# Substitutions in a minibinder against a FadR/GntR family regulator

The target was a FadR/GntR family transcriptional regulator from Bacillaceae.

Target sequence: MNEALYNDIVKTIENSILNGELKVGSKLMSERELATYYQVSRNVVREAIKILKEKGYVQVHVGKGAYVKKPETSVVADTLSRFVDKSLSGIRHILEVREVLEISIIQRASIYATQENIDRLKSVYEEMEQNRFFVDQYVQLDAKFHMELAKSVPNELFYILTKSFSDLSDQVVYLTKINPASIELAQKQHLEMIEAIQTRDEKRAVIVMKQHLNTVKEDIHLLENAGKQVNSTLE

Starting binder sequence: MTRKEEIIELLKEIPKKPGKELLKEHAEIIEKHSPDSDDPNVIFIKQFKEEVGKKDHPDEKLKKALKDNFLGAAIFVPN

Computed backbone of the complex, before any changes:
């Protein structure tokens, strides 16, 4: 009984947030008020609020109450991280899924990207060229390039998922970019992606994205082998 | 010593030396082991010196860029 009741409360409040009846920043009724309103115990309400907090719909301020907040894409990445091994094997699984997403994204961007989308890609590409020798800045811009590519597709779930998988793989991607050949090749590939999208060449876009992602896989293999060699040397 | 071994030793020197000295030592190691001017490593360090070494970057920023380059050269570039 209690489990079904608090799940119904969670869904009702979720729907009120998503449809705009409860606005971001507004304060929820107190636990006592919610218990009265839904005709349940305070323990049932407390559990519903805990779930809403875990899902990122509310922020609880001790002594002040619960407030509606906008869900963050980091909640998706945090939830997924519990299913992913932090080893290189787990990172390969993340990159496998990311590959499926990125290929679909560039294929769709070659059809749907507006000139404004293409101009933003060009702007990020130029910023990346200016930062080739500063790996921290380059990696941030590389992530931004792929996010702008996802935003060129008229389905925001591509962006949300791409952001989440990028967040899960960012440290390994950083390590692939300390390879000098990786950045030089990646910049050629980024330019080819933009050109393929500009000319609406789906086939070329997919081919260059596959090549780009294969380079990342090869760099990860080299990192694994070098990690064994460096450890042996230090011993 | 191999090039990788010299780069690894240079990594240990990063906290001890100015970034501009480390840049010079890296260029010397690359020239010693890869004197061909068409070698991607030689081309890269020339570009790095021109784009990074000519500007007044804070020493910590220059050292971070050098550390990443040394690690990359040690990990990914053949001996």
């Amino acid at each position: 009984m209690n489990e079904a009741l608090y799940n119904d409360i969670v869904k009702t409040i979720e729907n009120s947030i998503l449809n705009g009846e409860l606005k971001v920043g507004s304060k929820l009724m107190s636990e006592r008020e919610l218990a009265t309103y839904y005709q349940v115990s305070r323990n049932v309400v407390r559990e519903a609020i805990k779930i809403l907090k875990e899902k990122g719909y509310v922020q609880v301020h001790v002594g002040k109450g619960a407030y509606v907040k906008k869900p963050e894409t980091s909640v998706v990445a945090d939830t997924l991280s519990r299913f992913v091994d932090k080893s290189l094997s787990g990172i390969r699984h993340i990159l496998e899924v990311r590959e499926v997403l990125e290929i679909s994204i560039i294929q769709r961007a070659s059809i749907y990207a507006t000139q404004e989308n293409i101009d933003r890609l060009k702007s990020v590409y130029e910023e990346m060229e200016q930062n080739r020798f500063f790996v921290d800045q380059y990696v941030q811009l590389d992530a931004k390039f792929h996010m702008e590519l996802a935003k060129s597709v008229p389905n925001e779930l591509f962006y949300i998922l791409t952001k989440s998988f990028s967040d899960l793989s960012d440290q390994v991607v950083y390590l692939t970019k300390i390879n000098p050949a990786s950045i030089e090749l990646a910049q050629k590939q980024h330019l080819e992606m933009i050109e393929a999208i500009q000319t609406r060449d789906e086939k070329r876009a997919v081919i260059v994205m596959k090549q780009h992602l294969n380079t990342v896989k090869e760099d990860i293999h080299l990192l694994e082998n070098a990690g064994k060699q460096v450890n042996s040397t230090l011993e | 010593m191999t090039r990788k071994e010299e780069i690894i030793e240079l990594l240990k020197e990063i906290p001890k030396k100015p970034g501009k000295e480390l840049l010079k030592e890296h260029a010397e190691i690359i020239e010693k082991h890869s004197p061909d001017s068409d070698d991607p490593n030689v081309i890269f360090i020339k570009q790095f010196k021109e784009e990074v070494g000519k500007k007044d970057h804070p020493d910590e920023k220059l050292k971070k860029a050098l550390k990443d380059n040394f690690l990359g050269a040690a990990i990914f570039v053949p001996n």

All structures and binding effects described here, however reasonable they may seem, were computed rather than measured.

## 1. K4F and I75V

Substituting K4F and I75V in the starting binder, the initial reference, gave a large predicted loss. I75, on helix 4, had rested against target L223, while K4, on helix 1, had no stable target contact. The mutant could not be placed reliably on the target. The shorter valine may have reached L223 less well, but its effect could not be separated from that of K4F.

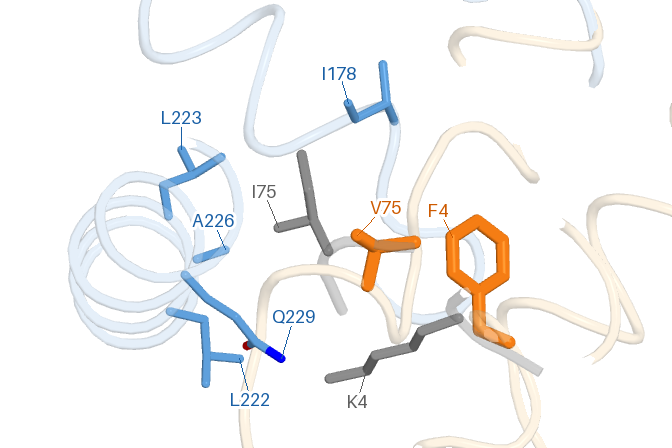
K4F and I75V overlaid on the reference pose near target I178, L222, L223, A226 and Q229, with old side chains gray, new ones orange and target residues blue. These views use one predicted model apiece and draw its polar contacts as dashes; only those that persist from model to model count as bonds in the text.

## 2. Q47M, F48W and L71E

The combination of Q47M, F48W and L71E also produced a large predicted loss. Q47 and F48, on binder helix 3, had both lain against target F133, and L71, on helix 4, had grazed target I178. No dependable complex emerged. Tryptophan may have crowded F133, or glutamate may have been a poor neighbor for the nonpolar I178.

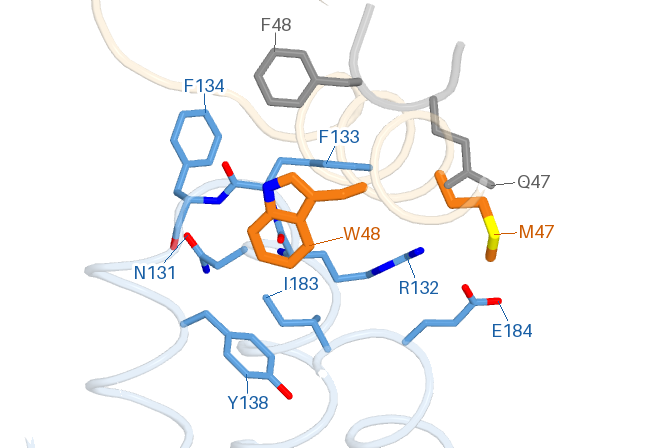
F48W and Q47M overlaid on the reference pose, with target residues including F133 and F134.

## 3. E51Y, K64F, A65Y and F76V

A mutant carrying E51Y, K64F, A65Y and F76V suffered a large predicted loss. In the reference, binder E51 and A65 touched target F133 and F134, respectively, and binder K64 formed a salt bridge with target D136 and a hydrogen bond to Y174. Binder F76 sat among target I178, N179, D219, L222 and L223. The mutant's binding mode was uncertain, leaving the lost charge, the added bulk and the missing ring at position 76 all as possible causes.

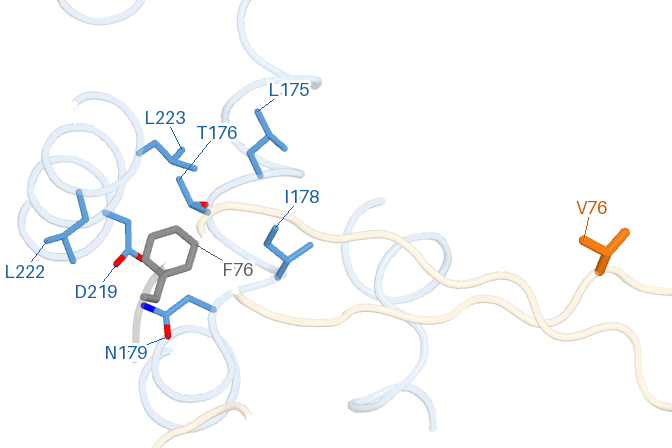
F76V overlaid on the reference pose, with target residues including I178, N179, D219, L222 and L223.

## 4. K64M and L71P

Pairing K64M with L71P on binder helix 4 led to a large predicted loss, with no trustworthy placement on the target. Methionine could not reproduce the lysine's salt bridge to target D136 or donate its hydrogen bond to Y174. L71 had contributed little direct contact, but proline lacks a backbone amide hydrogen and may have distorted a helix that carried much of the interface.

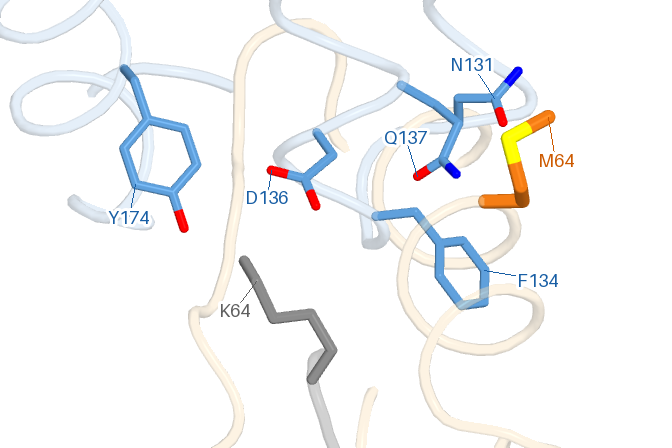
K64M overlaid on the reference pose, with target residues including D136 and Y174.

## 5. K61R and F76V

K61R together with F76V brought a predicted loss. On binder helix 4, R61 preserved the lysine's contact with target F134 and added a hydrogen bond to N131. V76, however, retained only target N179, giving up I178, D219, L222 and L223. The new hydrogen bond apparently did not compensate for uncovering this largely hydrophobic patch.

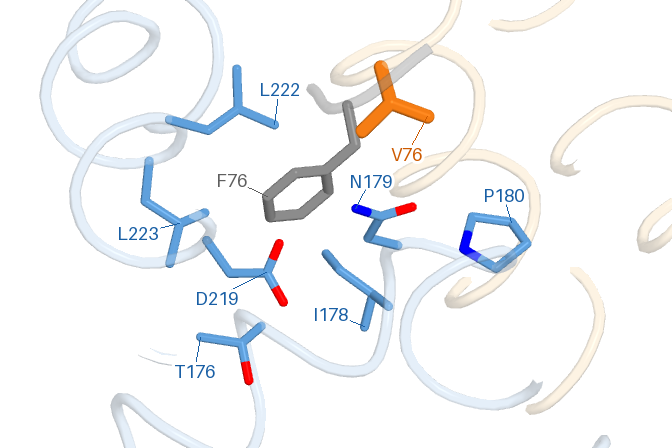
F76V with target residues including I178, N179, D219, L222 and L223.

## 6. F44P, E51Y, K64Y and L71I

Introducing F44P, E51Y, K64Y and L71I resulted in a large predicted loss. F44, on binder helix 3, had spanned target F133 and P180, and proline both removed that ring and risked bending the helix. K64Y also took away the charge that paired with target D136. Without a reliable model of the complex, neither could be blamed ahead of the changes at positions 51 and 71.

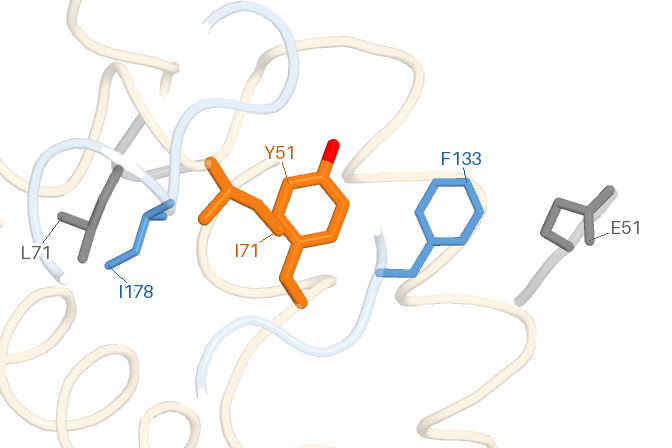
L71I and E51Y with target F133 and I178.

## 7. V52W, D68E, G72F and F76Y

For V52W, D68E, G72F and F76Y, the outcome was again a large predicted loss. Binder V52 had touched target F133 and F134, binder D68 had hydrogen-bonded to target Y174, and binder G72 had skimmed target I178, N179 and P180, beside the patch covered by F76. Every substitution enlarged a side chain, so crowding was a plausible cause, although the mutant's pose was too uncertain to show it.

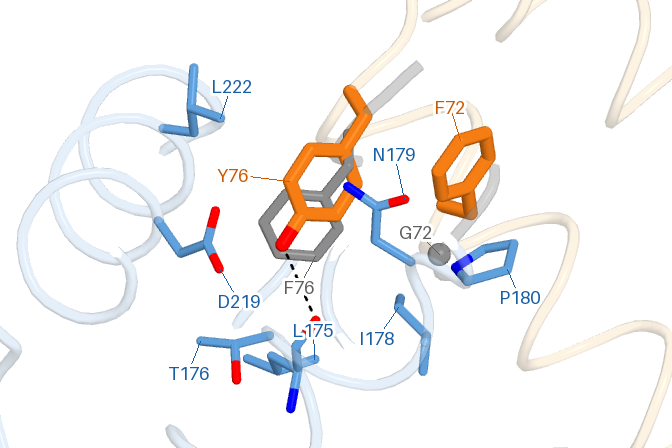
F76Y and G72F with target residues including I178, N179, P180 and L222.

## 8. N41W and N69F

N41W and N69F yielded a predicted gain, and this mutant became the reference. N41, on binder helix 3, had lacked a lasting contact, and N69, on helix 4, had only brushed target P180. Both new rings lay against P180, and F69 also reached target F133, V135 and I178. Binder F48 picked up target F134, while V52 lost touch with F133 and F134. The pair probably helped by burying nonpolar surface that the small, polar asparagines had left open.

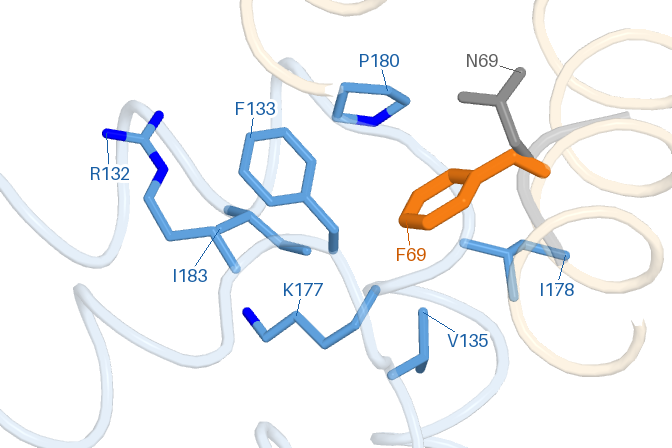
N69F with target residues including F133, V135, I178 and P180.

## 9. L11E, L62A and F69Y

Adding L11E, L62A and F69Y to the new reference caused a large predicted loss, and no convincing bound arrangement was found. Tyrosine may have put a hydroxyl into the nonpolar site that binder F69 had occupied. Alternatively, replacing the leucines may have weakened the binder's own fold, since L11, on helix 1, had no persistent target contact and L62, on helix 4, scarcely met target F134.

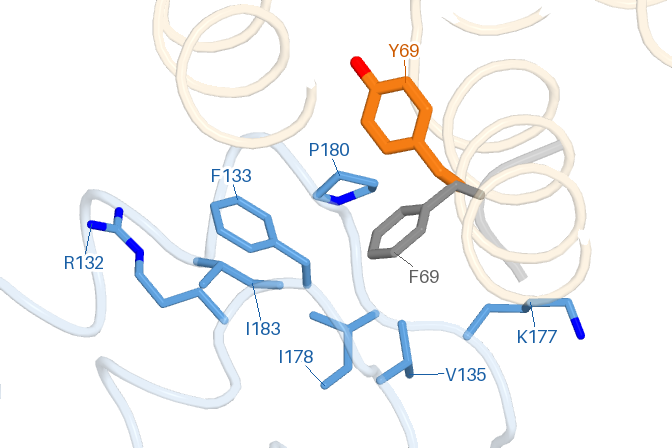
F69Y with target residues including F133, V135, I178 and P180.

## 10. F48L, L71F and N79Y

The mutant with F48L, L71F and N79Y showed a large predicted loss. Binder L48 still met target F133 but no longer reached F134, and neither F71 nor the terminal Y79 engaged the target. Binder F44 lost target P180, and K64 and D68 lost their hydrogen bonds to target Y174. New contacts from binder P40 and I75 to target A181 and K177, respectively, suggested that the binder had shifted into a less favorable fit.

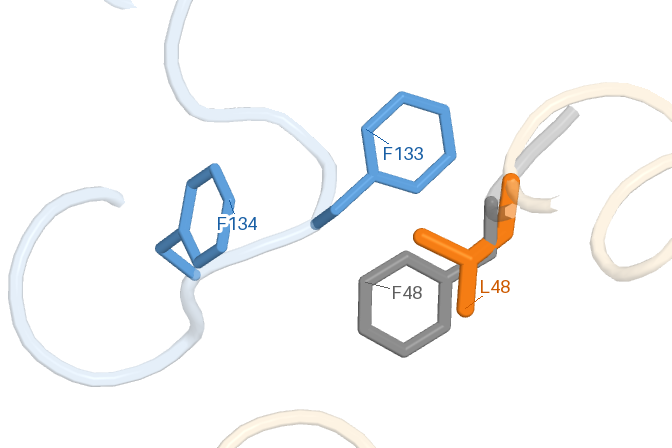
F48L with target F133 and F134.

## 11. E31N, H57Y and N79Q

With E31N, H57Y and N79Q came a predicted gain, and all three were carried into the reference. In a binder loop, Y57 contacted target F134 as histidine had, perhaps offering it a broader aromatic surface. Positions 31, on helix 2, and 79 stayed clear of the target. Binder P40 gained target A181, yet F69 lost target F133, V135 and I178, so the contacts did not fully explain the result.

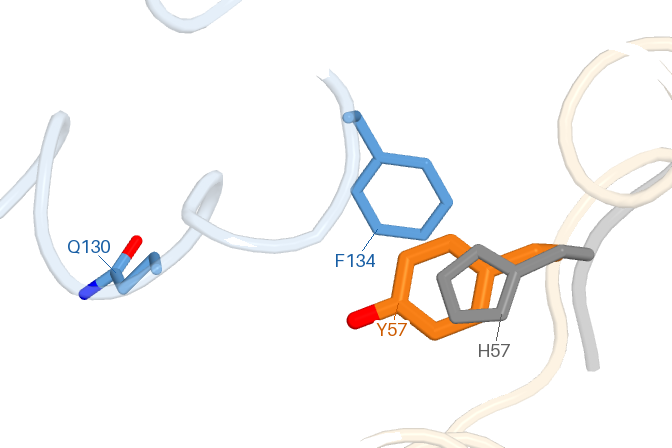
H57Y with target Q130 and F134.

## 12. H33Y and P35G

H33Y and P35G left predicted binding essentially unchanged and were not retained. Neither binder position, on helix 2 and in the following loop, held a target contact before or after substitution, consistent with the neutral result.

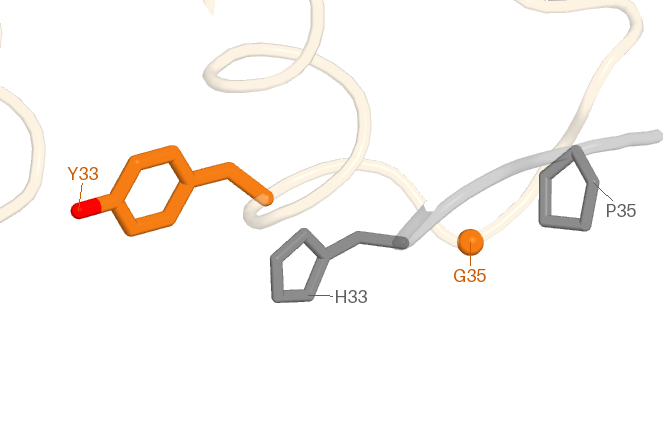
H33Y and P35G with the reference binder overlaid on the new pose and no target residue near enough to draw.

## 13. Q47K, P58E and F70I

Combining Q47K, P58E and F70I incurred a predicted loss. Binder K47 kept the contact with target F133 and formed a salt bridge with E184, while binder I75 regained target L223. These additions did not account for the outcome. Positions 58, in a loop, and 70, on helix 4, made no regular target contact in either design, so their substitutions may have acted through the binder's own structure.

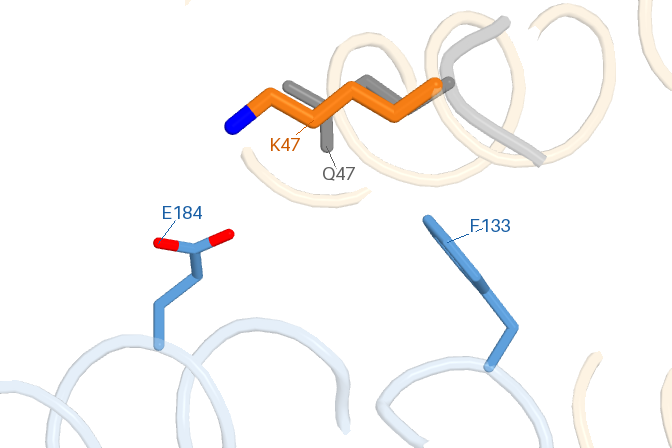
Q47K with target F133 and E184.

## 14. R3F, H26F, Q47K and G53S

When Q47K was instead accompanied by R3F, H26F and G53S, the result was a predicted gain, and the mutant became the reference. Binder K47 lay against target F133 without the salt bridge, and positions 3, 26 and 53, on helices 1, 2 and 3, remained off the interface. Binder F69 recovered target F133, V135 and I178, while P40, W41 and F48 lost target A181, N179 and F134, respectively. Better seating of F69 may have outweighed those losses, but no single substitution could be credited.

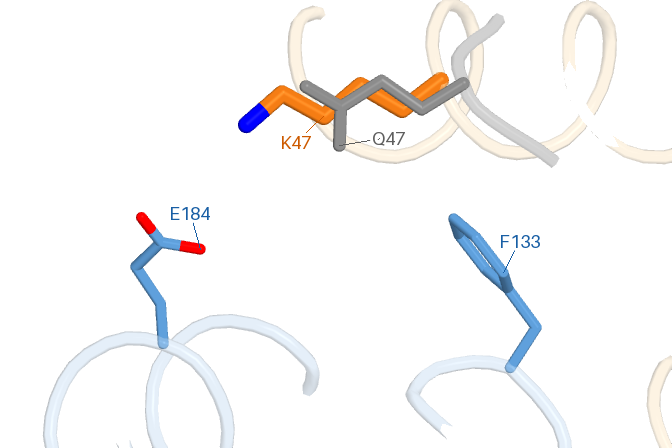
Q47K alongside target F133 and E184.

## 15. K4V and A74W

K4V with A74W made no appreciable difference to predicted binding, and the reference stood. Binder K4 had made only glancing contact with target Q229 and V230, which valine did not maintain. Position 74, on helix 4, had no settled target contact as either alanine or tryptophan, so the larger ring seemingly found nothing to cover.

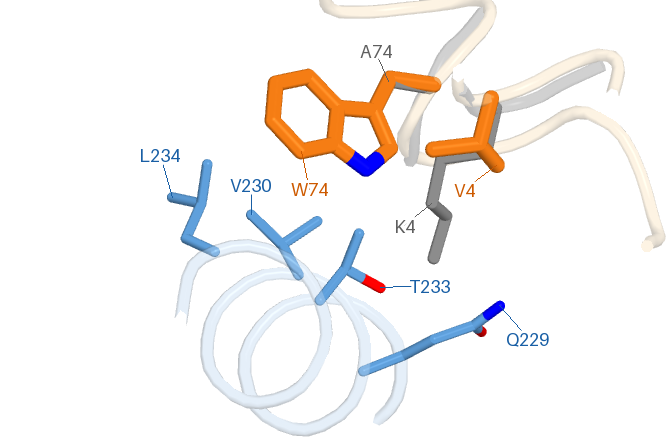
A74W and K4V with target Q229, V230, T233 and L234.

## The final design and what the predictions favored

The best design was mutant 14, a large predicted gain over the start with a confidently modelled interface. It carried R3F, H26F, E31N, N41W, Q47K, G53S, H57Y, N69F and N79Q.

Final binder sequence: MTFKEEIIELLKEIPKKPGKELLKEFAEIINKHSPDSDDPWVIFIKKFKEEVSKKDYPDEKLKKALKDFFLGAAIFVPQ

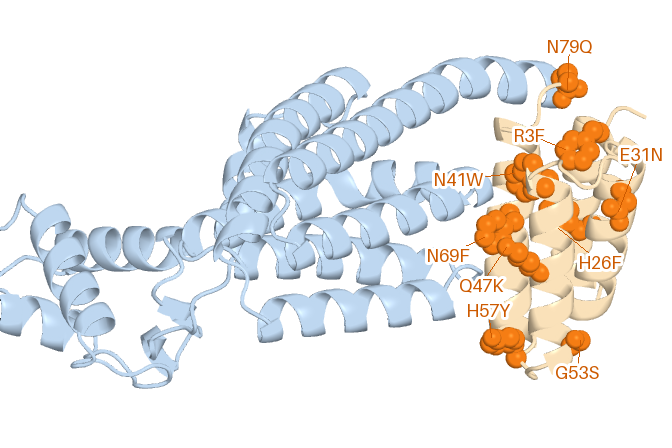
The whole final complex, with the target pale blue, the binder pale orange and side chains that differ from the start as orange spheres.

The predictions favored aromatic coverage of the target's nonpolar surface, supplied mainly by binder helices 3 and 4. Binder W41, F44 and F69 gathered around target P180, with F69 extending to F133, V135 and I178. Target F133 was also met by binder F44, F48 and the long side chains of K47 and E51, while target F134 was met by binder Y57, K61 and the small A65. Farther along, binder F76 covered target I178, N179, L222 and L223, and binder I75 touched target A226. The favored polar partners were a positive side chain at binder position 64 for target D136 and an aspartate at 68, hydrogen-bonded to target Y174.

The predictions disfavored mutants that shrank binder F48 or F76, added a hydroxyl to F69 or F76, removed the charge of K64, put proline into an interface helix or placed bulky rings at A65 or G72. Because substitutions always came in groups, these preferences remained inferences. An extra hydrogen bond or salt bridge did not ensure a predicted gain, and every mutant that gained kept the original interface phenylalanines, K64 and D68 in place.